# Reading a nanobody interface with acyl carrier protein

The target is a bacterial acyl carrier protein, a small acidic protein of the family that carries growing chains during fatty acid synthesis.

Target sequence: MMSLTKAQIEEKVKNVVCNQLQVDASEVKADSLFVDDLGADSLDLTELAVAFEDEFDIEIPEADFGQLSTVAGVVDYIQGRLS

Starting nanobody: EVQLVESGGGLVQPGGSLTLSCAASGSTFTFNASAWYRQAPGKKRELVAGIYSDGSTRYMDSVKGRFTISRDNAKNSVYLQMNSLRAEDTAVYYCAAGHKGPSKEFKLYWGQGTLVTVSS

Computed backbone of the complex, before any changes:
Amino acid sequence: MMSLTKAQIEEKVKNVVCNQLQVDASEVKADSLFVDDLGADSLDLTELAVAFEDEFDIEIPEADFGQLSTVAGVVDYIQGRLS
Amino acid sequence: EVQLVESGGGLVQPGGSLTLSCAASGSTFTFNASAWYRQAPGKKRELVAGIYSDGSTRYMDSVKGRFTISRDNAKNSVYLQMNSLRAEDTAVYYCAAGHKGPSKEFKLYWGQGTLVTVSS
């Protein structure tokens, strides 16, 4: 049975964000806003979405993207999708 | 509800050209930043071309000089002109649009895809 912990999910999410947005891990906090705090533009958002889907082998419906504004939001979303 | 509908795919010989169109429907949707992605059988989706809100563009290396993305806000449409097509361009092409909402959420919309086959 697959069992990623919340901490493991968070680590994976932060790694995706650092790679996709080209930011240092020290800049990425759980409540950092991808757009306002980390400088993501609209294309970065499409790439983040695809990268999260690939990392966790899920499909994220359009209706759910409103939950994905911060690292914490993504972590909570992914945890709910994998449970 | 916003729906993105791609069209223009088909069978074409190597060296040929196709123009893909992506039209948005919905009451008040207007394209902002948008992109074309593609997915070949057994491969992951990859970004082909993007156009930012300010009109600047981005292309994957293998399509630079051959593909051109453009946007027509009056027609609520995004286009991908594909020239000098190669067999490796064979894939289902997806239109995507993303933007930041007023409550700092971001929204992402995907089309259903249009198949492009490049074969002799």
């Amino acid at each position: 049975m697959m069992s990623l912990t919340k901490a493991q999910i968070e680590e994976k999410v932060k790694n995706v964000v650092c790679n996709q947005l080209q930011v240092d891990a020290s800049e990425v906090k759980a409540d950092s806003l991808f757009v306002d705090d980390l400088g993501a533009d609209s294309l970065d958002l499409t790439e983040l979405a695809v990268a999260f889907e690939d990392e966790f082998d899920i499909e994220i419906p359009e209706a759910d993207f409103g939950q994905l504004s911060t690292v914490a939001g993504v972590v909570d979303y992914i945890q709910g999708r994998l449970s | 509800e916003v729906q993105l509908v791609e069209s223009g795919g088909g069978l074409v010989q190597p060296g040929g050209s196709l123009t893909l169109s992506c039209a948005a429907s919905g009451s008040t949707f207007t394209f902002n930043a948008s992109a074309w992605y593609r997915q070949a059988p057994g491969k992951k989706r990859e970004l082909v071309a993007g156009i930012y809100s300010d009109g600047s563009t981005r292309y994957m290396d293998s399509v630079k000089g051959r593909f051109t993305i453009s946007r027509d806000n009056a027609k609520n449409s995004v286009y991908l002109q594909m020239n000098s097509l190669r067999a490796e361009d064979t894939a289902v092409y997806y239109c995507a649009a993303g933007h930041k909402g007023p409550s700092k959420e971001f929204k992402l919309y995907w089309g259903q895809g249009t198949l492009v086959t490049v074969s002799s």

The site on the target is mostly helical. It mixes acidic residues, including D36, D41, D44, E47 and E62, with nonpolar ones such as V35, L43, L45, V50 and F65. The nanobody meets it with its CDR loops and part of its framework.

Numbering is sequential along each chain, without an antibody scheme. Every substitution is in the binder, and each variant is compared with the working design, the best so far. All structures and binding outcomes here are computed, not measured.

## 1. H99->Y

Does this variant bind better or worse than the starting design?

Prediction: Neither; it is about the same.

Binder H99, in CDR3, only grazes target S42, and tyrosine finds no steady contact. Elsewhere, binder Y52 gains a hydrogen bond to target D41, and binder R58 reaches target L43 and D44, without net benefit. The starting design stays.

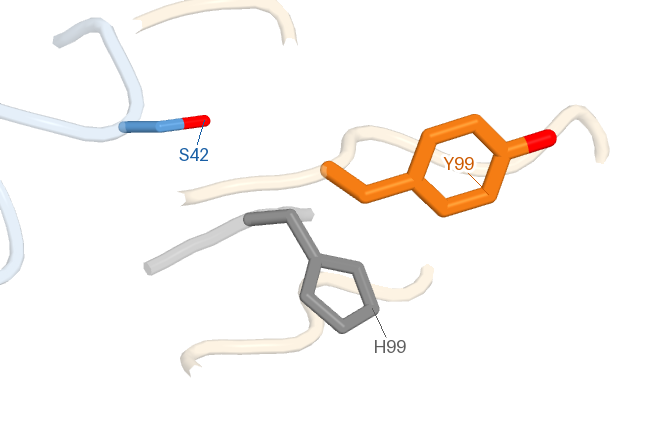
H99->Y near target S42, with the old side chain gray, the new one orange and target residues blue. Each close-up shows one of several predicted models, with close polar atoms joined by dashes; the text counts only contacts that most of the models share.

## 2. A33->N + G98->L

Can we make these substitutions without losing binding?

Prediction: No, binding likely drops.

Binder A33 rests against target S42, and the backbone of binder G98 hydrogen-bonds to the same serine. The variant cannot be placed reliably. Larger side chains may crowd this spot, but neither can be blamed alone.

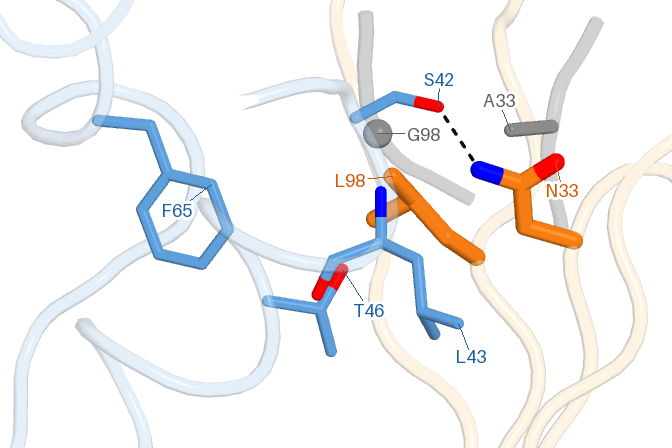
A33->N + G98->L with target S42, L43, T46 and F65.

## 3. A35->I + Y109->R

Is this pair an improvement on the working design?

Prediction: No, a step backward.

Binder A35 lightly brushes target L43, as binder Y109 does target E62. Isoleucine near leucine and arginine near glutamate both sound attractive, yet the variant has no dependable pose, so contacts cannot explain the decline.

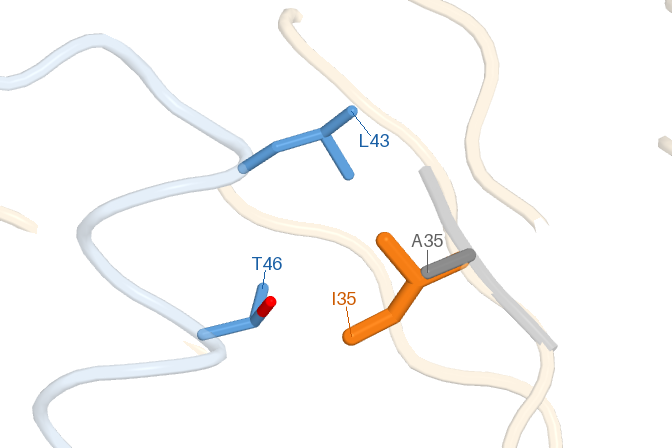
A35->I, laid onto the earlier design's pose, with target L43 and T46.

## 4. G98->H

Which word fits this variant's binding: stronger or weaker?

Prediction: Neither; about equal.

Histidine lies against target S42, replacing glycine's backbone hydrogen bond. Binder Y52 and R58 gain contacts, while binder Y37 loses its hydrogen bonds and binder K100 its salt bridge to target D36. These shifts may cancel, and the working design keeps glycine.

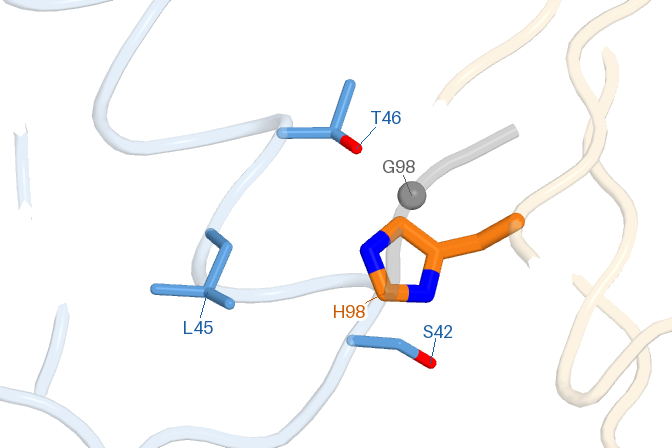
G98->H with target S42, L45 and T46.

## 5. G50->L + L108->Y

What should these substitutions do to binding strength, if anything?

Prediction: Probably weaken it.

Binder G50 sits just within reach of target L43, while binder L108 nestles against target T46 and F65. Both replacements add bulk, so crowding is plausible, although the variant's placement is too uncertain to show it.

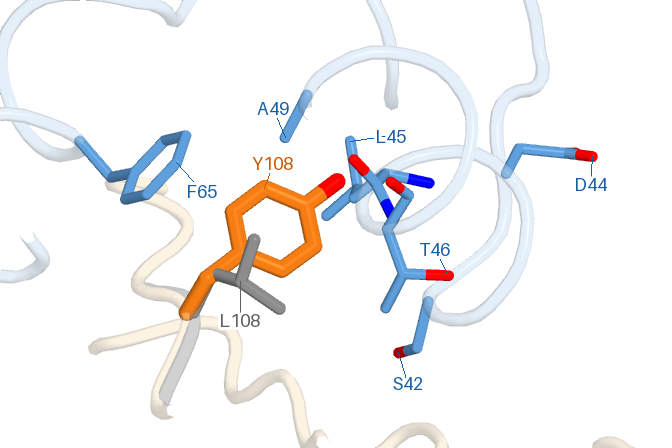
L108->Y, laid onto the earlier design's pose, with target S42, D44, L45, T46, A49 and F65.

## 6. E105->D

Does the shorter acid make the nanobody bind better or worse?

Prediction: Neither; binding is much the same.

Binder E105 lies against target G66. Aspartate preserves the charge, which may be why little changes, but without a reliable pose its contacts are unknown. We keep the starting design.

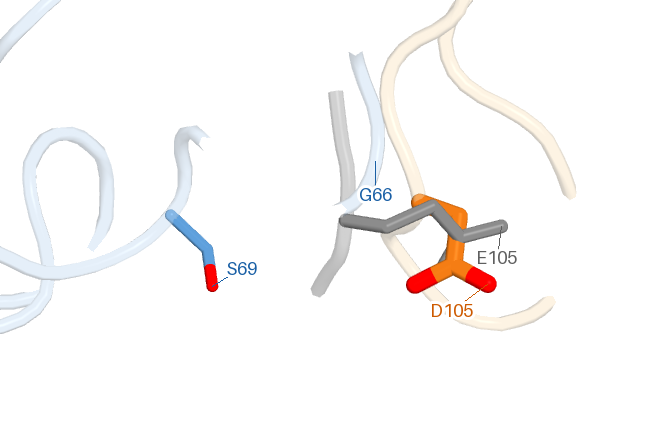
E105->D with target G66 and S69.

## 7. K100->I + K107->S

Can we replace these lysines without worrying about binding?

Prediction: Yes, binding should improve greatly.

Binder K100 contacts target V35 and forms a salt bridge with target D36, while binder K107 skims target F65. Neither replacement holds a steady contact here. Binder Y52 gains a hydrogen bond to target D41, and binder R58 gains packing with target L43 and a salt bridge to D44, while binder Y37 loses its hydrogen bonds.

Similar shifts accompany G98->H without benefit, so they do not readily explain this large gain. Both substitutions enter the working design.

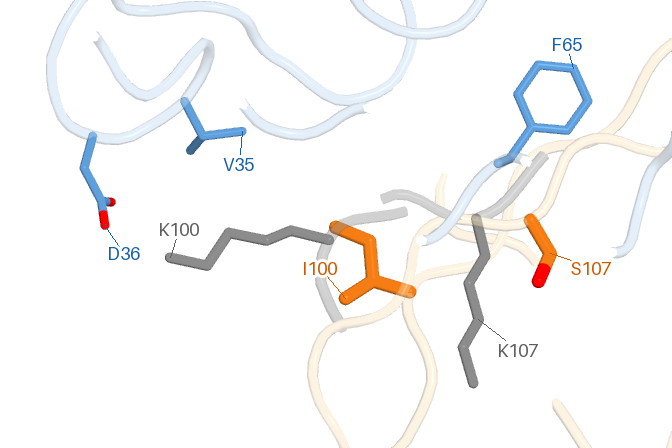
K100->I + K107->S with target V35, D36 and F65.

## 8. Y52->N

Does asparagine here improve on the working design?

Prediction: No, the two are roughly equal.

Binder Y52, in CDR2, hydrogen-bonds to target D41 and leans on target D41 and L43. Asparagine keeps that bond and exchanges the packing for a hydrogen bond to the target's L43 backbone, while binder R58 gains a salt bridge to target D41. The trade appears even, and tyrosine stays.

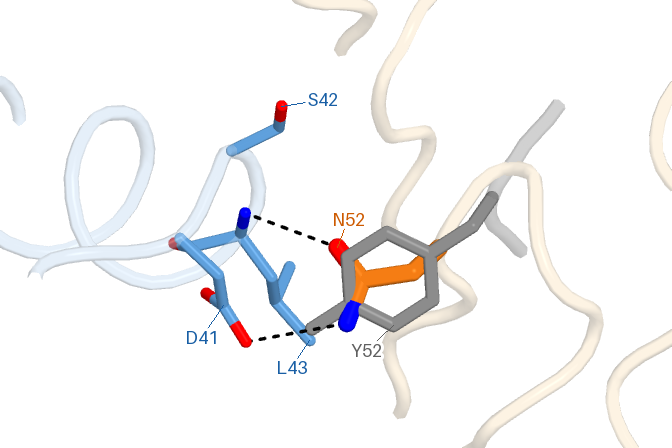
Y52->N with target D41, S42 and L43.

## 9. L108->R

Stronger or weaker: which describes binding with arginine here?

Prediction: Weaker.

Arginine retains leucine's contacts with target T46 and F65, adding a salt bridge to target E53 and a hydrogen bond to the target's I60 backbone. Partly burying a charge beside a phenylalanine may cost more than those bonds repay. We keep leucine.

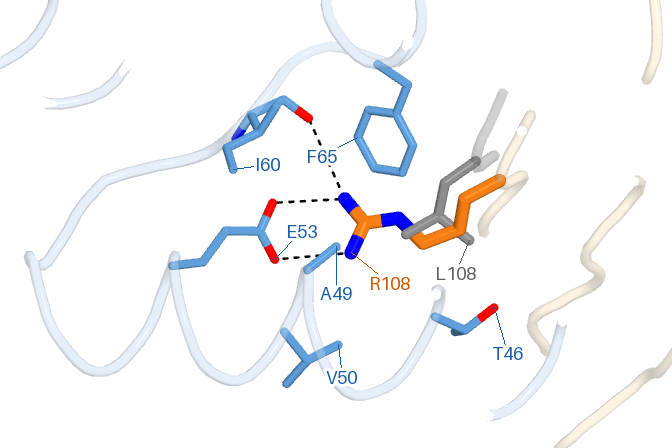
L108->R with target T46, A49, V50, E53, I60 and F65.

## 10. S34->M

What, if anything, would you expect methionine to do to binding?

Prediction: Probably strengthen it.

Neither residue at this CDR1 position touches the target steadily, so contacts offer no explanation. Methionine might fill space within the nanobody and support the loop. It joins the working design.

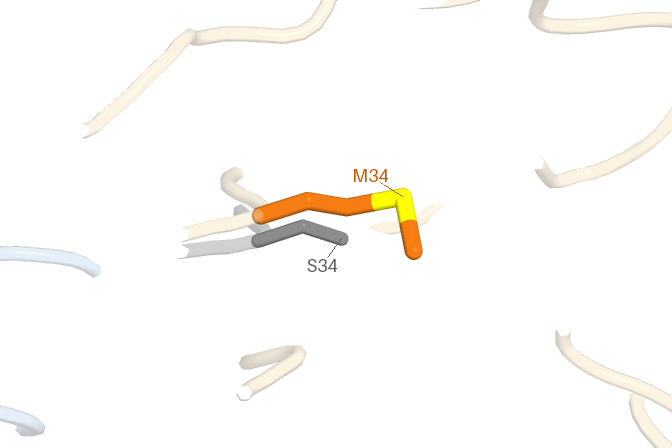
S34->M, with no target residue close enough to be drawn.

## 11. Y52->F + F106->I

Does this pair bind better or worse than the working design?

Prediction: Better; binding improves.

Binder F52 keeps the ring against target D41 and L43 but lacks the hydroxyl that bonds to D41. In CDR3, binder F106 contacts target S42, L45 and T46, whereas isoleucine meets target L45 and S69.

Binder A33 returns to target S42, and binder Y37 recovers hydrogen bonds to target T46 and the E47 backbone. The smaller isoleucine may let the surfaces settle together, though its effect is not isolated. Both substitutions carry forward.

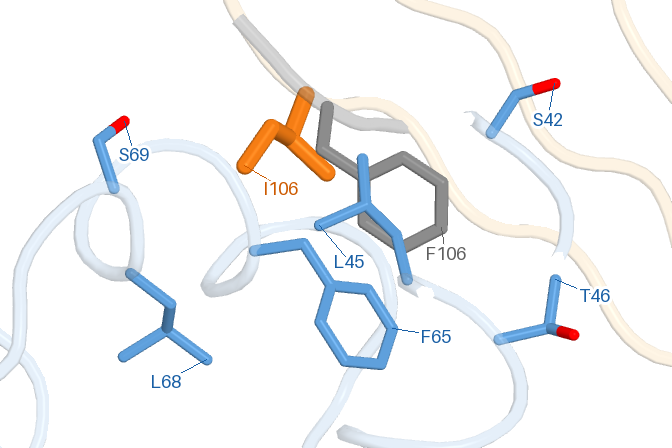
F106->I with target S42, L45, T46, F65, L68 and S69.

## 12. I100->L + K104->Y

Could we order this variant without fear of losing binding?

Prediction: No, binding likely drops sharply.

In the working design, binder I100 now sits against target V35, S42 and L45, and binder K104 pairs with target D36. Leucine merely brushes target L45, and tyrosine has no stable partner. Binder Y37 also loses its hydrogen bonds, and binder N32 leaves target S42. Altered branching, lost charge or both could be responsible.

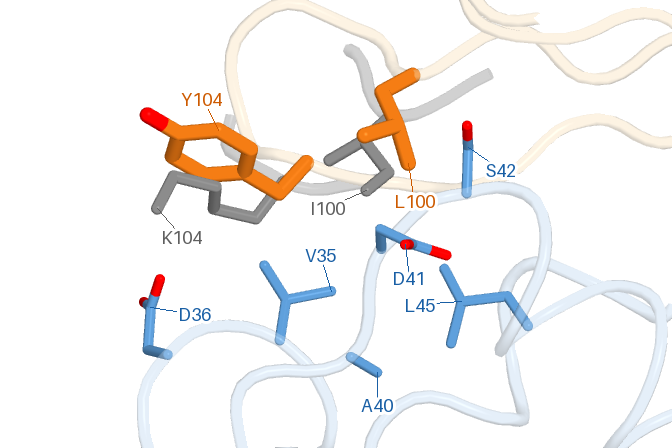
I100->L + K104->Y with target V35, D36, A40, D41, S42 and L45.

## 13. G50->V

Is valine at this position an improvement?

Prediction: No, a large step backward.

Binder G50 scarcely contacts target L43, and with valine no trustworthy pose emerges. Glycine may matter for the room it leaves, a reading that also fits the earlier decline with G50->L + L108->Y.

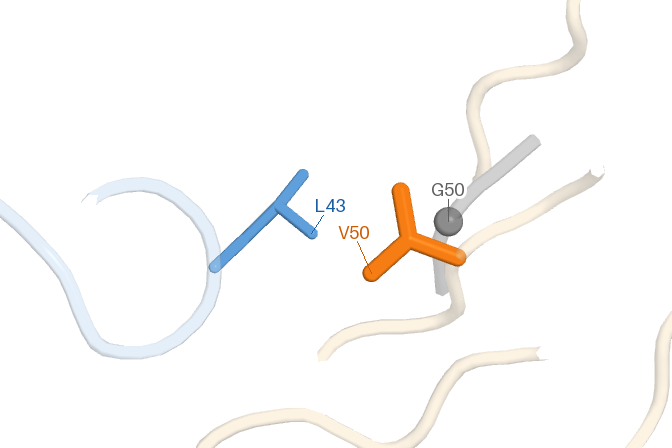
G50->V with target L43.

## 14. G98->M + K104->G

Would you call this variant's binding stronger or weaker?

Prediction: Weaker.

Methionine presses against target S42, L45 and T46, where binder G98 makes only glancing contact. However, removing binder K104 removes the salt bridge to target D36. Binder R58 also loses target E47, and binder I100 loses target V35. The added packing seems insufficient to offset these losses.

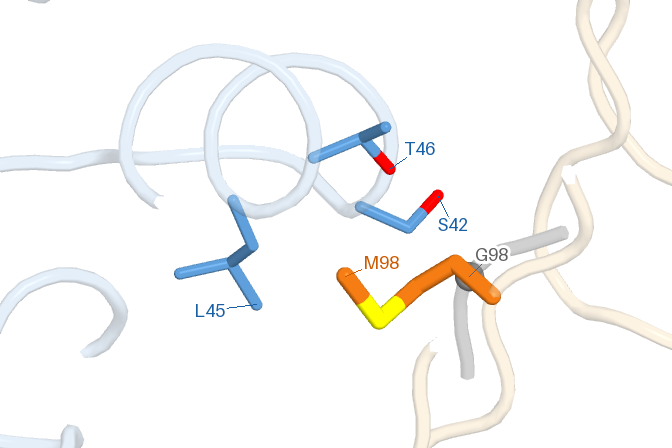
G98->M with target S42, L45 and T46.

## 15. R58->M

What should exchanging arginine for methionine do to binding?

Prediction: Probably weaken it.

Binder R58 forms salt bridges with target D41, D44 and E47 while lying against target L43. Methionine preserves only the nonpolar contact. Since this substitution stands alone, it suggests that positive charge matters at this acidic cluster. Arginine stays.

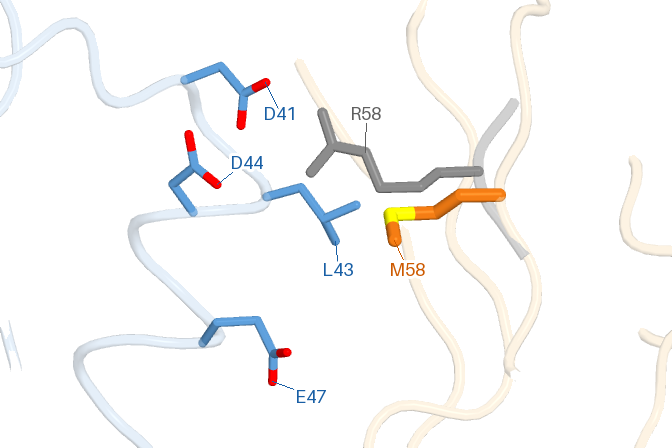
R58->M with target D41, L43, D44 and E47.

## 16. K104->G + I106->F

Is binding better or worse with this combination?

Prediction: Much worse; binding drops steeply.

Glycine again gives up the salt bridge to target D36. Phenylalanine keeps target L45 but exchanges target S69 for T46. Binder Y37 trades its bonds to target T46 and the E47 backbone for one to the E47 side chain, which binder R58 loses.

Both variants containing K104->G decline, casting suspicion on that substitution, although it is never tested alone.

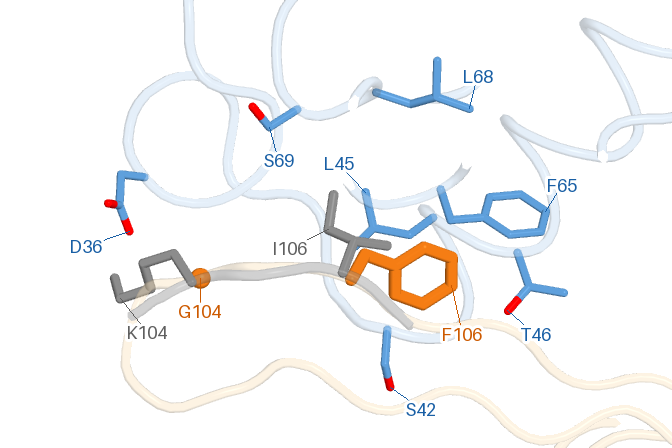
K104->G + I106->F with target D36, S42, L45, T46, F65, L68 and S69.

## 17. F52->Y + Y109->H

Would this pair be an advance on the working design?

Prediction: Yes, an improvement.

Restoring the hydroxyl at binder position 52 restores the hydrogen bond to target D41 and preserves the ring's packing. Binder H109 lies against target E62, as tyrosine does, and adds a hydrogen bond to it. Either bond to an acidic residue could help, and both substitutions are kept.

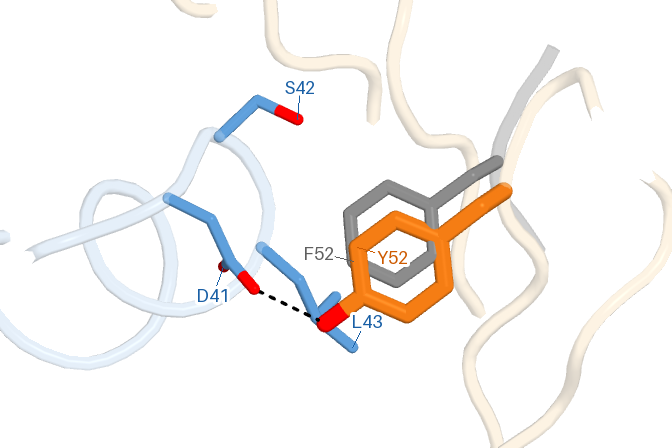
F52->Y with target D41, S42 and L43.

## 18. I100->K + I106->Q

Can we replace these isoleucines without losing binding?

Prediction: No, binding likely falls a long way.

Binder I100 covers target V35, D41, S42 and L45, whereas lysine only skims the area. Glutamine at binder position 106 keeps target L45 but loses target S69. Binder L108 and W110 also lose contact with target L45 and T46, respectively. Polar side chains seem poorly suited to this patch, though their separate costs are unknown.

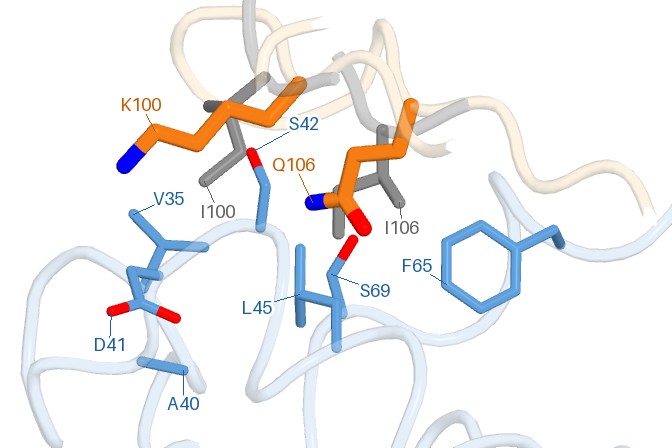
I100->K + I106->Q with target V35, A40, D41, S42, L45, F65 and S69.

## What this target wants from a binder

The best design is variant 17, which carries S34->M + K100->I + F106->I + K107->S + Y109->H relative to the start. It is predicted to bind far better than the starting nanobody, with a confidently modelled interface.

Final sequence: EVQLVESGGGLVQPGGSLTLSCAASGSTFTFNAMAWYRQAPGKKRELVAGIYSDGSTRYMDSVKGRFTISRDNAKNSVYLQMNSLRAEDTAVYYCAAGHIGPSKEISLHWGQGTLVTVSS

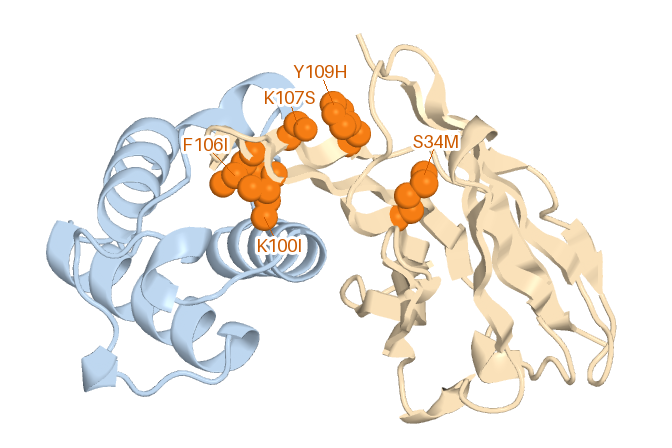
The whole final complex, with the target pale blue, the binder pale orange and side chains that differ from the start as orange spheres.

The predictions favor branched, nonpolar side chains around target L45, supplied by binder I100, I106 and L108. They also favor well-placed partners for the target's acids: binder R58 for target D44 and E47, probably binder K104 for target D36, and hydrogen-bonding Y52 and H109 on the binder for target D41 and E62. Asparagine serves about as well at binder position 52.

In the binder's framework, aromatic Y37 and W110 cover target T46 and V50, and binder R45 pairs with target E53, though no variant tests these positions. Methionine is favored at binder position 34 despite making no steady target contact.

The predictions argue against bulk at binder position 50, arginine at 108 and loss of the charge at 58. With less certainty, because the substitutions come in pairs, they also discourage replacing binder K104 or making positions 100 and 106 polar. Even on this acidic target, an added salt bridge does not guarantee stronger predicted binding.